The target is a bacterial MIP18 family-like domain-containing protein.

Target sequence: MDAIMKKKLQSVLERVKDPETNLAISELGLVERFRYHPAQNKLSVFLNPVRPGKVCCSIISSLLLSSTLKDLMNELHKEFPDLYLERAQ

Starting nanobody, numbered sequentially along the chain: QVQLQESGGGLVQAGGSLRLSCAASGQTGSLRVMGWFRQAPGKEREFVALIFLGVGKTYYADSVQGRFTISRDNAETTVYLQMNSLKPEDTAVYYCAALPAGARVTEESFAYWGQGTQVTVSS

A model of the two together, with the target as the first chain:
Amino acid sequence: MDAIMKKKLQSVLERVKDPETNLAISELGLVERFRYHPAQNKLSVFLNPVRPGKVCCSIISSLLLSSTLKDLMNELHKEFPDLYLERAQ
Amino acid sequence: QVQLQESGGGLVQAGGSLRLSCAASGQTGSLRVMGWFRQAPGKEREFVALIFLGVGKTYYADSVQGRFTISRDNAETTVYLQMNSLKPEDTAVYYCAALPAGARVTEESFAYWGQGTQVTVSS
Repeated sequence: MDAIMKKKLQSVLERVKDPETNLAISELGLVERFRYHPAQNKLSVFLNPVRPGKVCCSIISSLLLSSTLKDLMNELHKEFPDLYLERAQ
Repeated sequence: QVQLQESGGGLVQAGGSLRLSCAASGQTGSLRVMGWFRQAPGKEREFVALIFLGVGKTYYADSVQGRFTISRDNAETTVYLQMNSLKPEDTAVYYCAALPAGARVTEESFAYWGQGTQVTVSS
């Protein structure tokens, strides 16, 4: 993954906001990492796992029920219109 | 710097109620989140409840959902934890914690902690 792609990904994480908290994805910790697959022209989005009794899990569970994940995927598509996007675990 | 002072802990019978308070003082305008954690003897500290100070959105651990309510005083940076229908399993030291603006909302980002208040629920 090159530096331009990393910068675009970070920009998306900073501008997609959850309307209930008004915080960016980068601040809420919804995304664990991205993985670029050049042979398949694919970008995988890994979400942080939900674990009982942790702050991240309560927030992530709420985000998965909201429009925020859809907003993230839409913004990624705008930045990378030629990539196949998939949500990974 | 921010200082957190808890109050309201004590001994209560199962099915009873307690209200915890946490007063924040110092540079409280830089805080994004306040919340409550608890630790029972021999167990890891666990999340209980939090509130986003700007928008007032709240989150709860599954184990307390519907029984506990976190709230705040708009005039001061004070948060409350109303604990209803208490069970012996709720016995723990309860800690108030605060998370500054600019930090990710994770347990590791809670930079300020109170000394804790003991809650004991007898059967």

All structures and all effects of sequence changes described here come from computer prediction, not measurement.

Trial 1. In the binder's CDR2, K57 forms a salt bridge with target E20, while V105 in CDR3 touches target I59 and hydrogen-bonds to E27, backbone to backbone. What follows from K57→F and V105→I?

Prediction: The pair greatly destabilizes the complex, and no reliable pose emerges. Phenylalanine cannot pair with E20's charge, a plausible cause, though either replacement could contribute. The starting design remains the template, the best design so far.

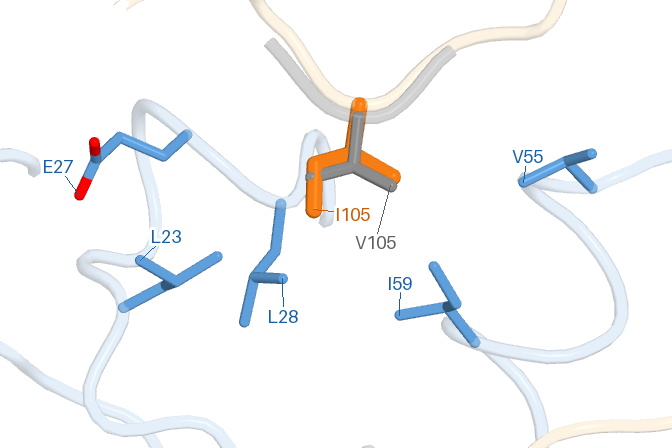
V105→I overlaid on the template's pose near target E27, L28 and I59, with the old side chain gray, the new one orange and target residues blue. Only one of the repeated predictions is pictured each time, with dashes for its possible hydrogen bonds; the text follows the consensus of the predictions, so the two can differ.

Trial 2. In CDR2, binder F52 rests against target T21 and L23, and binder V55 against T21. How do F52→Y and V55→S fare?

Prediction: Stability falls sharply, leaving the binder's placement uncertain. Both replacements bring hydroxyl groups to a patch that may prefer nonpolar carbon.

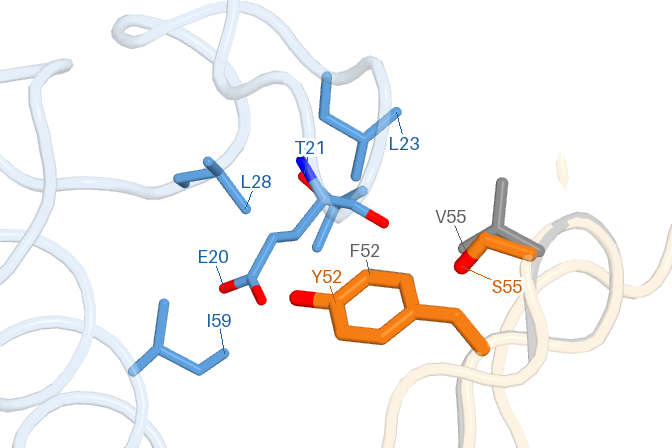
F52→Y and V55→S overlaid on the template's pose near target T21 and L23.

Trial 3. What if the same binder residues at target T21 and L23 change by F52→I and V55→L?

Prediction: The complex is stabilized, and this becomes the template. I52 keeps T21 and L23, while L55 reaches target E20 and N22 as well as T21. Aliphatic side chains seem to fit this loop, though the trial cannot divide the credit.

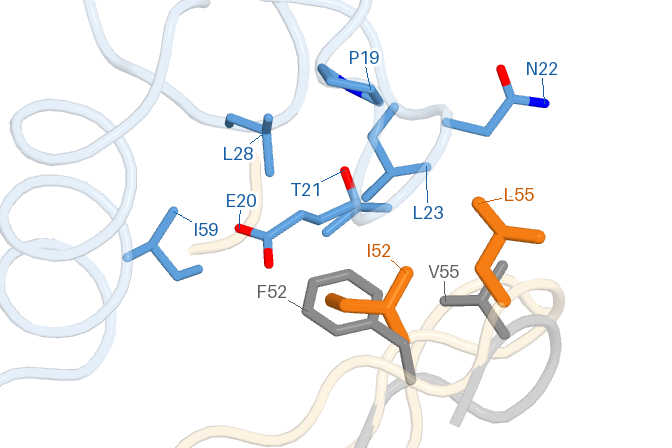
F52→I and V55→L beside target E20, T21, N22 and L23.

Trial 4. Binder L50 in CDR2 touches target V55, and R104 in CDR3 lies against target G29. What do L50→A and R104→K do?

Prediction: Stability is essentially unchanged, so the template stays. A50 only grazes target V55, and K104 brushes S26 and E27. Neither original contact appears indispensable.

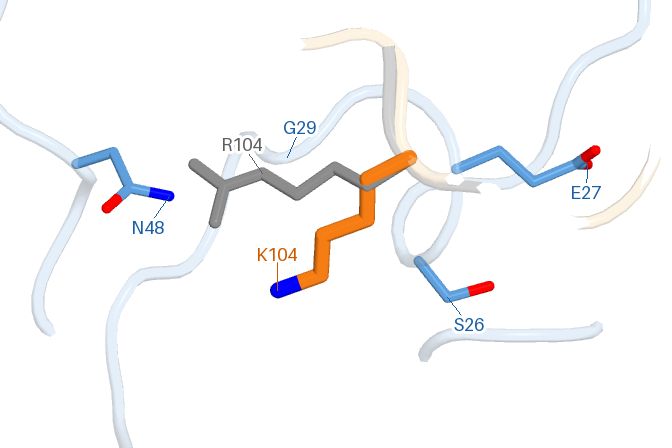
R104→K near target S26, E27 and G29.

Trial 5. Binder K57 pairs with target E20 and touches T21, while E107 in CDR3 pairs with target K54 and touches V55. What comes of K57→Y and E107→Y?

Prediction: Strong destabilization results, with no dependable pose. Neither tyrosine can form a salt bridge. An aromatic ring at 57 also featured in trial 1, which casts suspicion on losing the lysine.

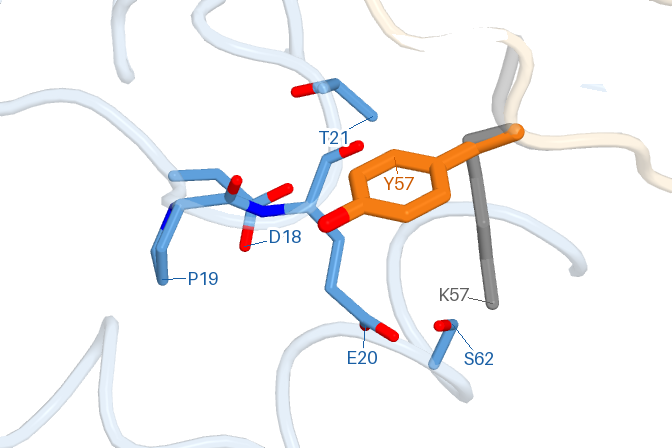
K57→Y overlaid on the template's pose near target E20 and T21.

Trial 6. Binder Y59 in CDR2 lies on the target helix at S58, I59 and S62, and R104 meets target G29. Where do Y59→P and R104→E lead?

Prediction: They lead to a far less stable complex whose arrangement is unresolved. Proline removes the ring and may distort the binder's strand, while glutamate could repel nearby target E27.

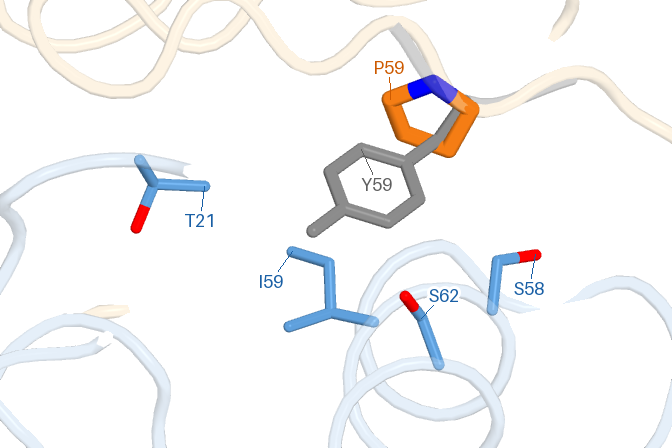
Y59→P overlaid on the template's pose near target S58, I59 and S62.

Trial 7. Binder I52 contacts target T21 and L23, and Y59 covers target S58, I59 and S62. What about I52→L with Y59→R?

Prediction: The complex is severely destabilized, and the binder finds no convincing position. A flexible, charged arginine may substitute poorly for a flat ring, although leucine's different branching could also matter.

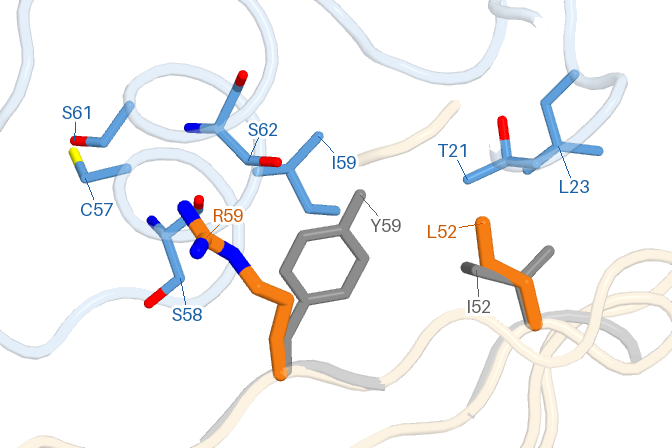
Y59→R and I52→L overlaid on the template's pose near target T21, L23, S58, I59 and S62.

Trial 8. Binder L50 sits against target V55, and G102 in CDR3 just brushes target E27. What is the effect of L50→W and G102→D?

Prediction: A large loss of stability follows, without a trustworthy pose. Tryptophan may crowd a site where alanine was tolerated, and aspartate puts negative charge near E27.

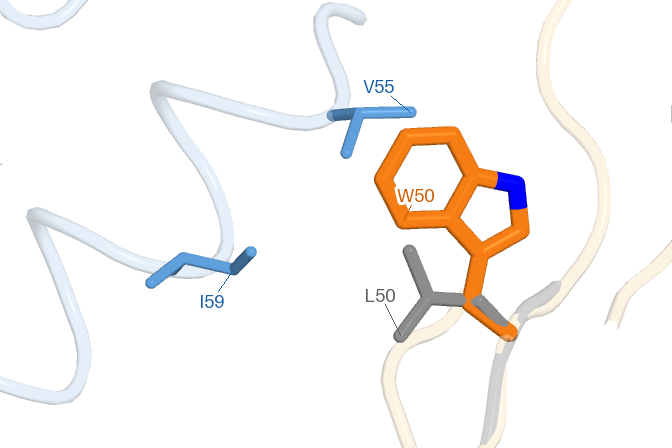
L50→W overlaid on the template's pose near target V55 and I59.

Trial 9. Binder L55 spans target E20, T21 and N22, and E107 meets target K54 and V55. How does the complex respond to L55→N and E107→S?

Prediction: It is heavily destabilized, and no clear binding mode appears. As in trial 2, binder position 55 turns polar, which may weaken packing on T21. The serine's share is unknown.

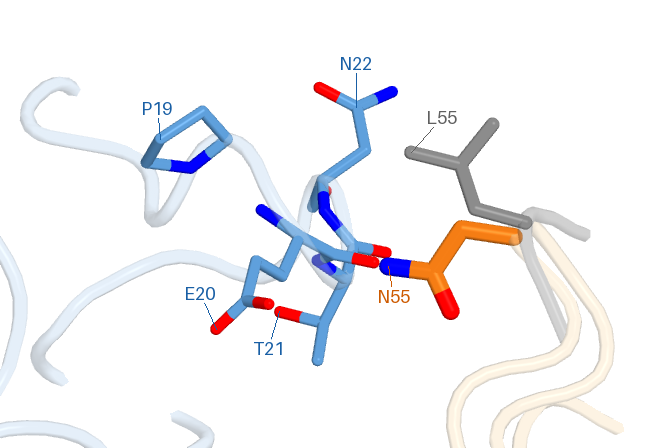
L55→N overlaid on the template's pose near target E20, T21 and N22.

Trial 10. With binder L55 on the target's E20–N22 loop and Y59 on its S58, I59 and S62, what happens after L55→Y and Y59→L?

Prediction: Stability drops steeply, and the pose cannot be pinned down. Tyrosine may be too bulky for the loop, or leucine may cover the helix less well than a ring.

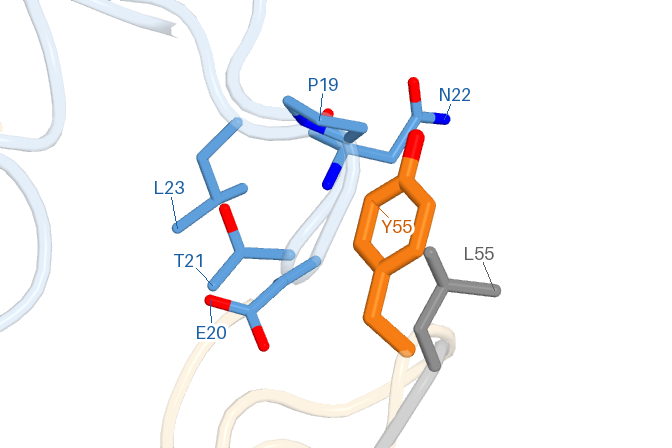
L55→Y overlaid on the template's pose near target E20, T21 and N22.

Trial 11. Binder L55 touches target E20, T21 and N22, while V105 holds target E27's backbone and touches I59. What should we expect from L55→V and V105→I?

Prediction: The pair neither stabilizes nor destabilizes the complex appreciably, and the template is retained. Binder V55 reaches only T21, and I105 keeps valine's contacts. Unless the effects cancel, this points to K57→F behind trial 1 and F52→I behind trial 3.

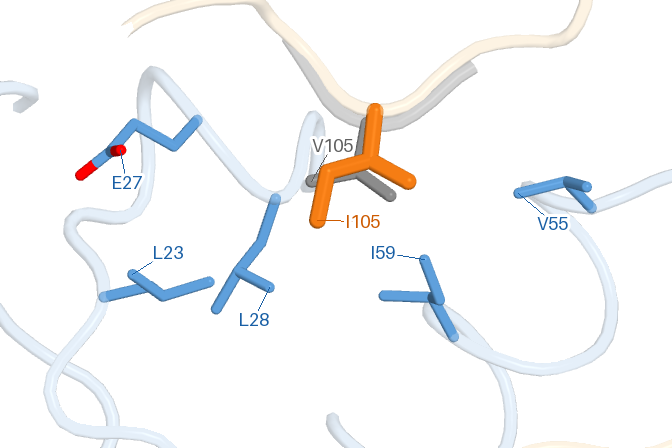
V105→I beside target E27, L28 and I59.

Trial 12. Suppose L55→V, at the target's E20–N22 loop, comes with Y59→H, where tyrosine touches target S58, I59 and S62. What then?

Prediction: This combination destabilizes the complex. Binder V55 again touches only T21. H59 hydrogen-bonds to S58 but gives up I59 and S62, and binder E107 leaves target V55. Since L55→V was tolerated in trial 11, histidine is the likelier cause: a hydrogen bond apparently cannot replace broad packing.

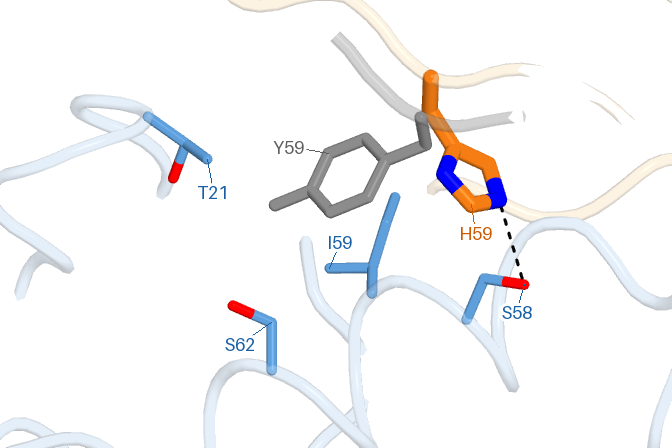
Y59→H near target S58, I59 and S62.

Trial 13. In CDR3, binder A103 skims target E27, while E107 forms its salt bridge with target K54 and touches V55. What results from A103→G and E107→D?

Prediction: The complex gains stability, making this the template. G103 still skims E27, and D107 has no consistent target contact. However, binder V105 now touches target L28, and binder T106 hydrogen-bonds to target N48 and the L28 backbone. A flexible glycine and a shorter acid may let CDR3 settle differently, more than repaying the lost salt bridge.

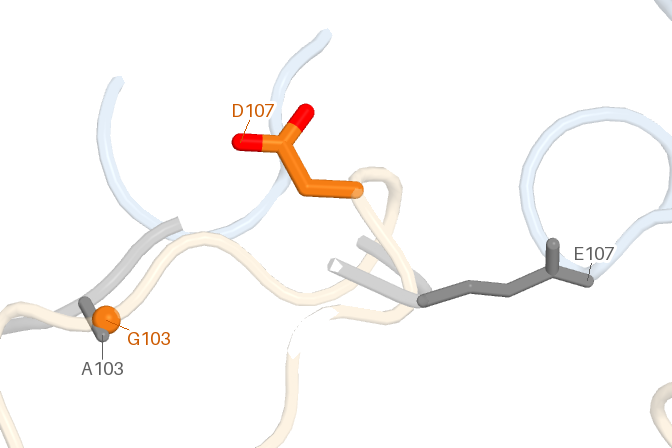
E107→D and A103→G with the earlier binder laid onto the new pose and no target residue close enough to draw.

Trial 14. Binder L55 lies along target E20, T21 and N22, and R104 against target G29. How do L55→I and R104→K play out?

Prediction: They destabilize the complex markedly. I55 loses N22, K104 keeps G29, binder Y59 picks up target T21, and binder T106 loses its bond to target N48. These modest shifts do not explain so large a drop, especially as K104 was tolerated on an earlier template.

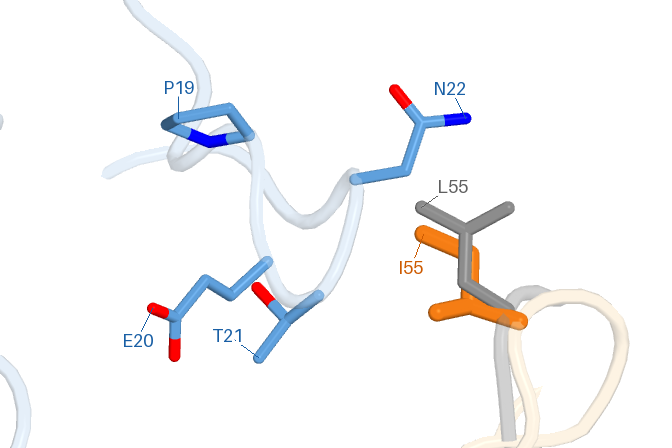
L55→I near target E20, T21 and N22.

Trial 15. Binder I52 touches target T21 and L23, and V105 bonds to target E27's backbone while touching L28 and I59. What do I52→F and V105→L bring?

Prediction: They bring substantial destabilization. L105 keeps valine's contacts, and F52 even adds target L28 and I59. Yet binder L55 loses T21 and N22, and binder T106 loses its bond to L28. The larger side chains may push their neighbours off the target.

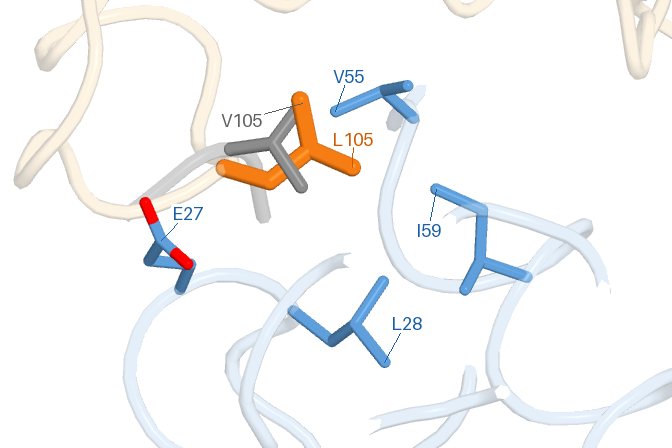
V105→L beside target E27, L28 and I59.

Trial 16. Binder R104 touches target G29. T106, also in CDR3, hydrogen-bonds to target N48 and the L28 backbone and touches C56 and I59. What is the outcome of R104→N and T106→S?

Prediction: Together they stabilize the complex and are carried into the template. N104 lightly brushes target S26 through G29. S106 keeps the L28 bond and C56 contact, but not N48 or I59. Smaller side chains may seat the loop more easily, though the contacts alone do not explain the gain.

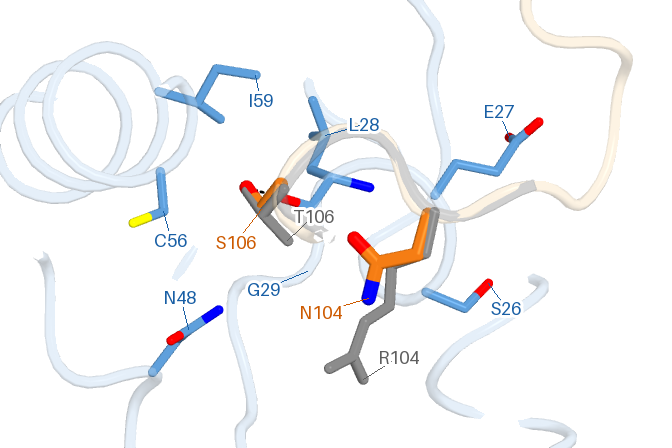
T106→S and R104→N near target L28, G29, N48 and C56.

Trial 17. Binder Y59 now rests on target S58 and I59. E108 in CDR3 lies against target K54 and V55 and hydrogen-bonds to the V55 backbone. What follows Y59→N and E108→L?

Prediction: Much of the stability is lost, along with any well-defined pose. Asparagine lacks tyrosine's broad surface, and leucine's side chain cannot hydrogen-bond, so either could be responsible.

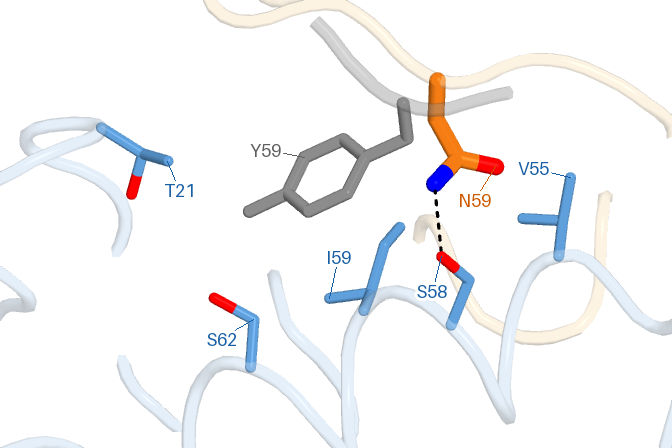
Y59→N overlaid on the template's pose near target S58 and I59.

Trial 18. Binder V33 in CDR1 makes a glancing contact with target L23, and E108 engages target K54 and V55. How do V33→L and E108→T fare?

Prediction: The complex is much destabilized, with no credible pose. Threonine may be too short to reach the V55 backbone, and it lacks a charge to complement K54. Crowding by leucine is also possible.

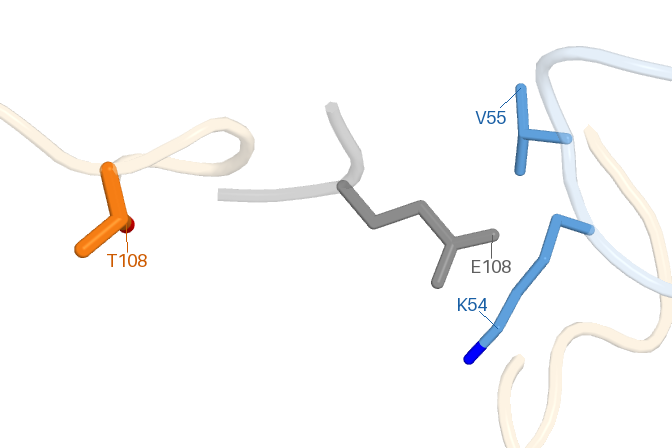
E108→T overlaid on the template's pose near target K54 and V55.

Trial 19. Binder V105 touches target L28 and I59 and bonds to E27's backbone, while S106 bonds to L28's backbone and touches target C56. What comes of V105→S and S106→N?

Prediction: The pair strongly destabilizes the complex and leaves the pose in doubt. Serine sacrifices nonpolar packing at 105, and asparagine may be too large at 106.

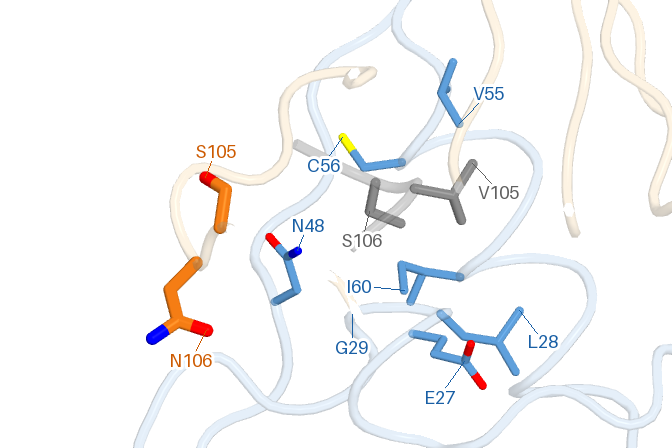
S106→N and V105→S overlaid on the template's pose near target E27, L28 and C56.

The best design is the template from trial 16, carrying F52→I, V55→L, A103→G, R104→N, T106→S and E107→D. Its complex is predicted to be far more stable than the starting one, with moderate confidence in the interface.

Final sequence: QVQLQESGGGLVQAGGSLRLSCAASGQTGSLRVMGWFRQAPGKEREFVALIILGLGKTYYADSVQGRFTISRDNAETTVYLQMNSLKPEDTAVYYCAALPAGGNVSDESFAYWGQGTQVTVSS

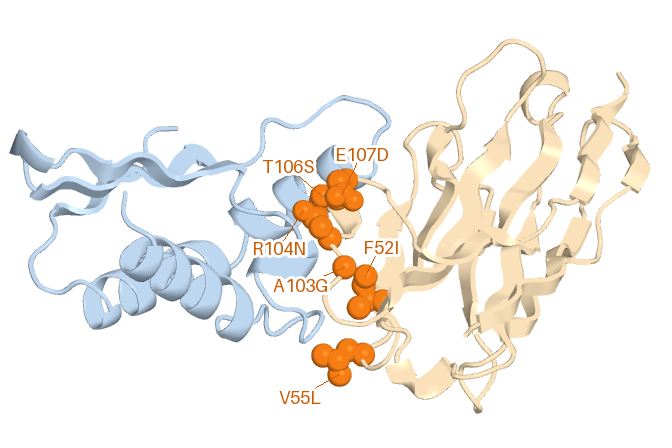
The whole final complex, with the target pale blue, the binder pale orange and side chains that differ from the start as orange spheres.

What does this target want from a binder? The predictions favor aliphatic side chains at binder positions 52 and 55 against the target's T21–L23 loop, with isoleucine and leucine in the best design. They also favor K57 opposite target E20 and Y59 across target S58 and I59. Binder F37, F47 and L50 gather around target V55, while R32 touches target L23 and the Y60 backbone bonds to target S58, though of these only L50 was varied.

In CDR3, the predictions favor valine or isoleucine at 105 against target I59, a small hydroxyl side chain at 106 for the target's L28 backbone, and glutamate at 108 beside target K54 and V55. The backbones of G102 and V105 hold target E27, and the compact G103, N104 and D107 suit the loop while touching little.

The predictions argue against losing K57, Y59 or E108, against polar residues at binder 55 or 105, against bulky rings at 50 or 52, and against acids at 102 or 104 near target E27. Because every trial paired its replacements, these preferences for single positions remain inferences.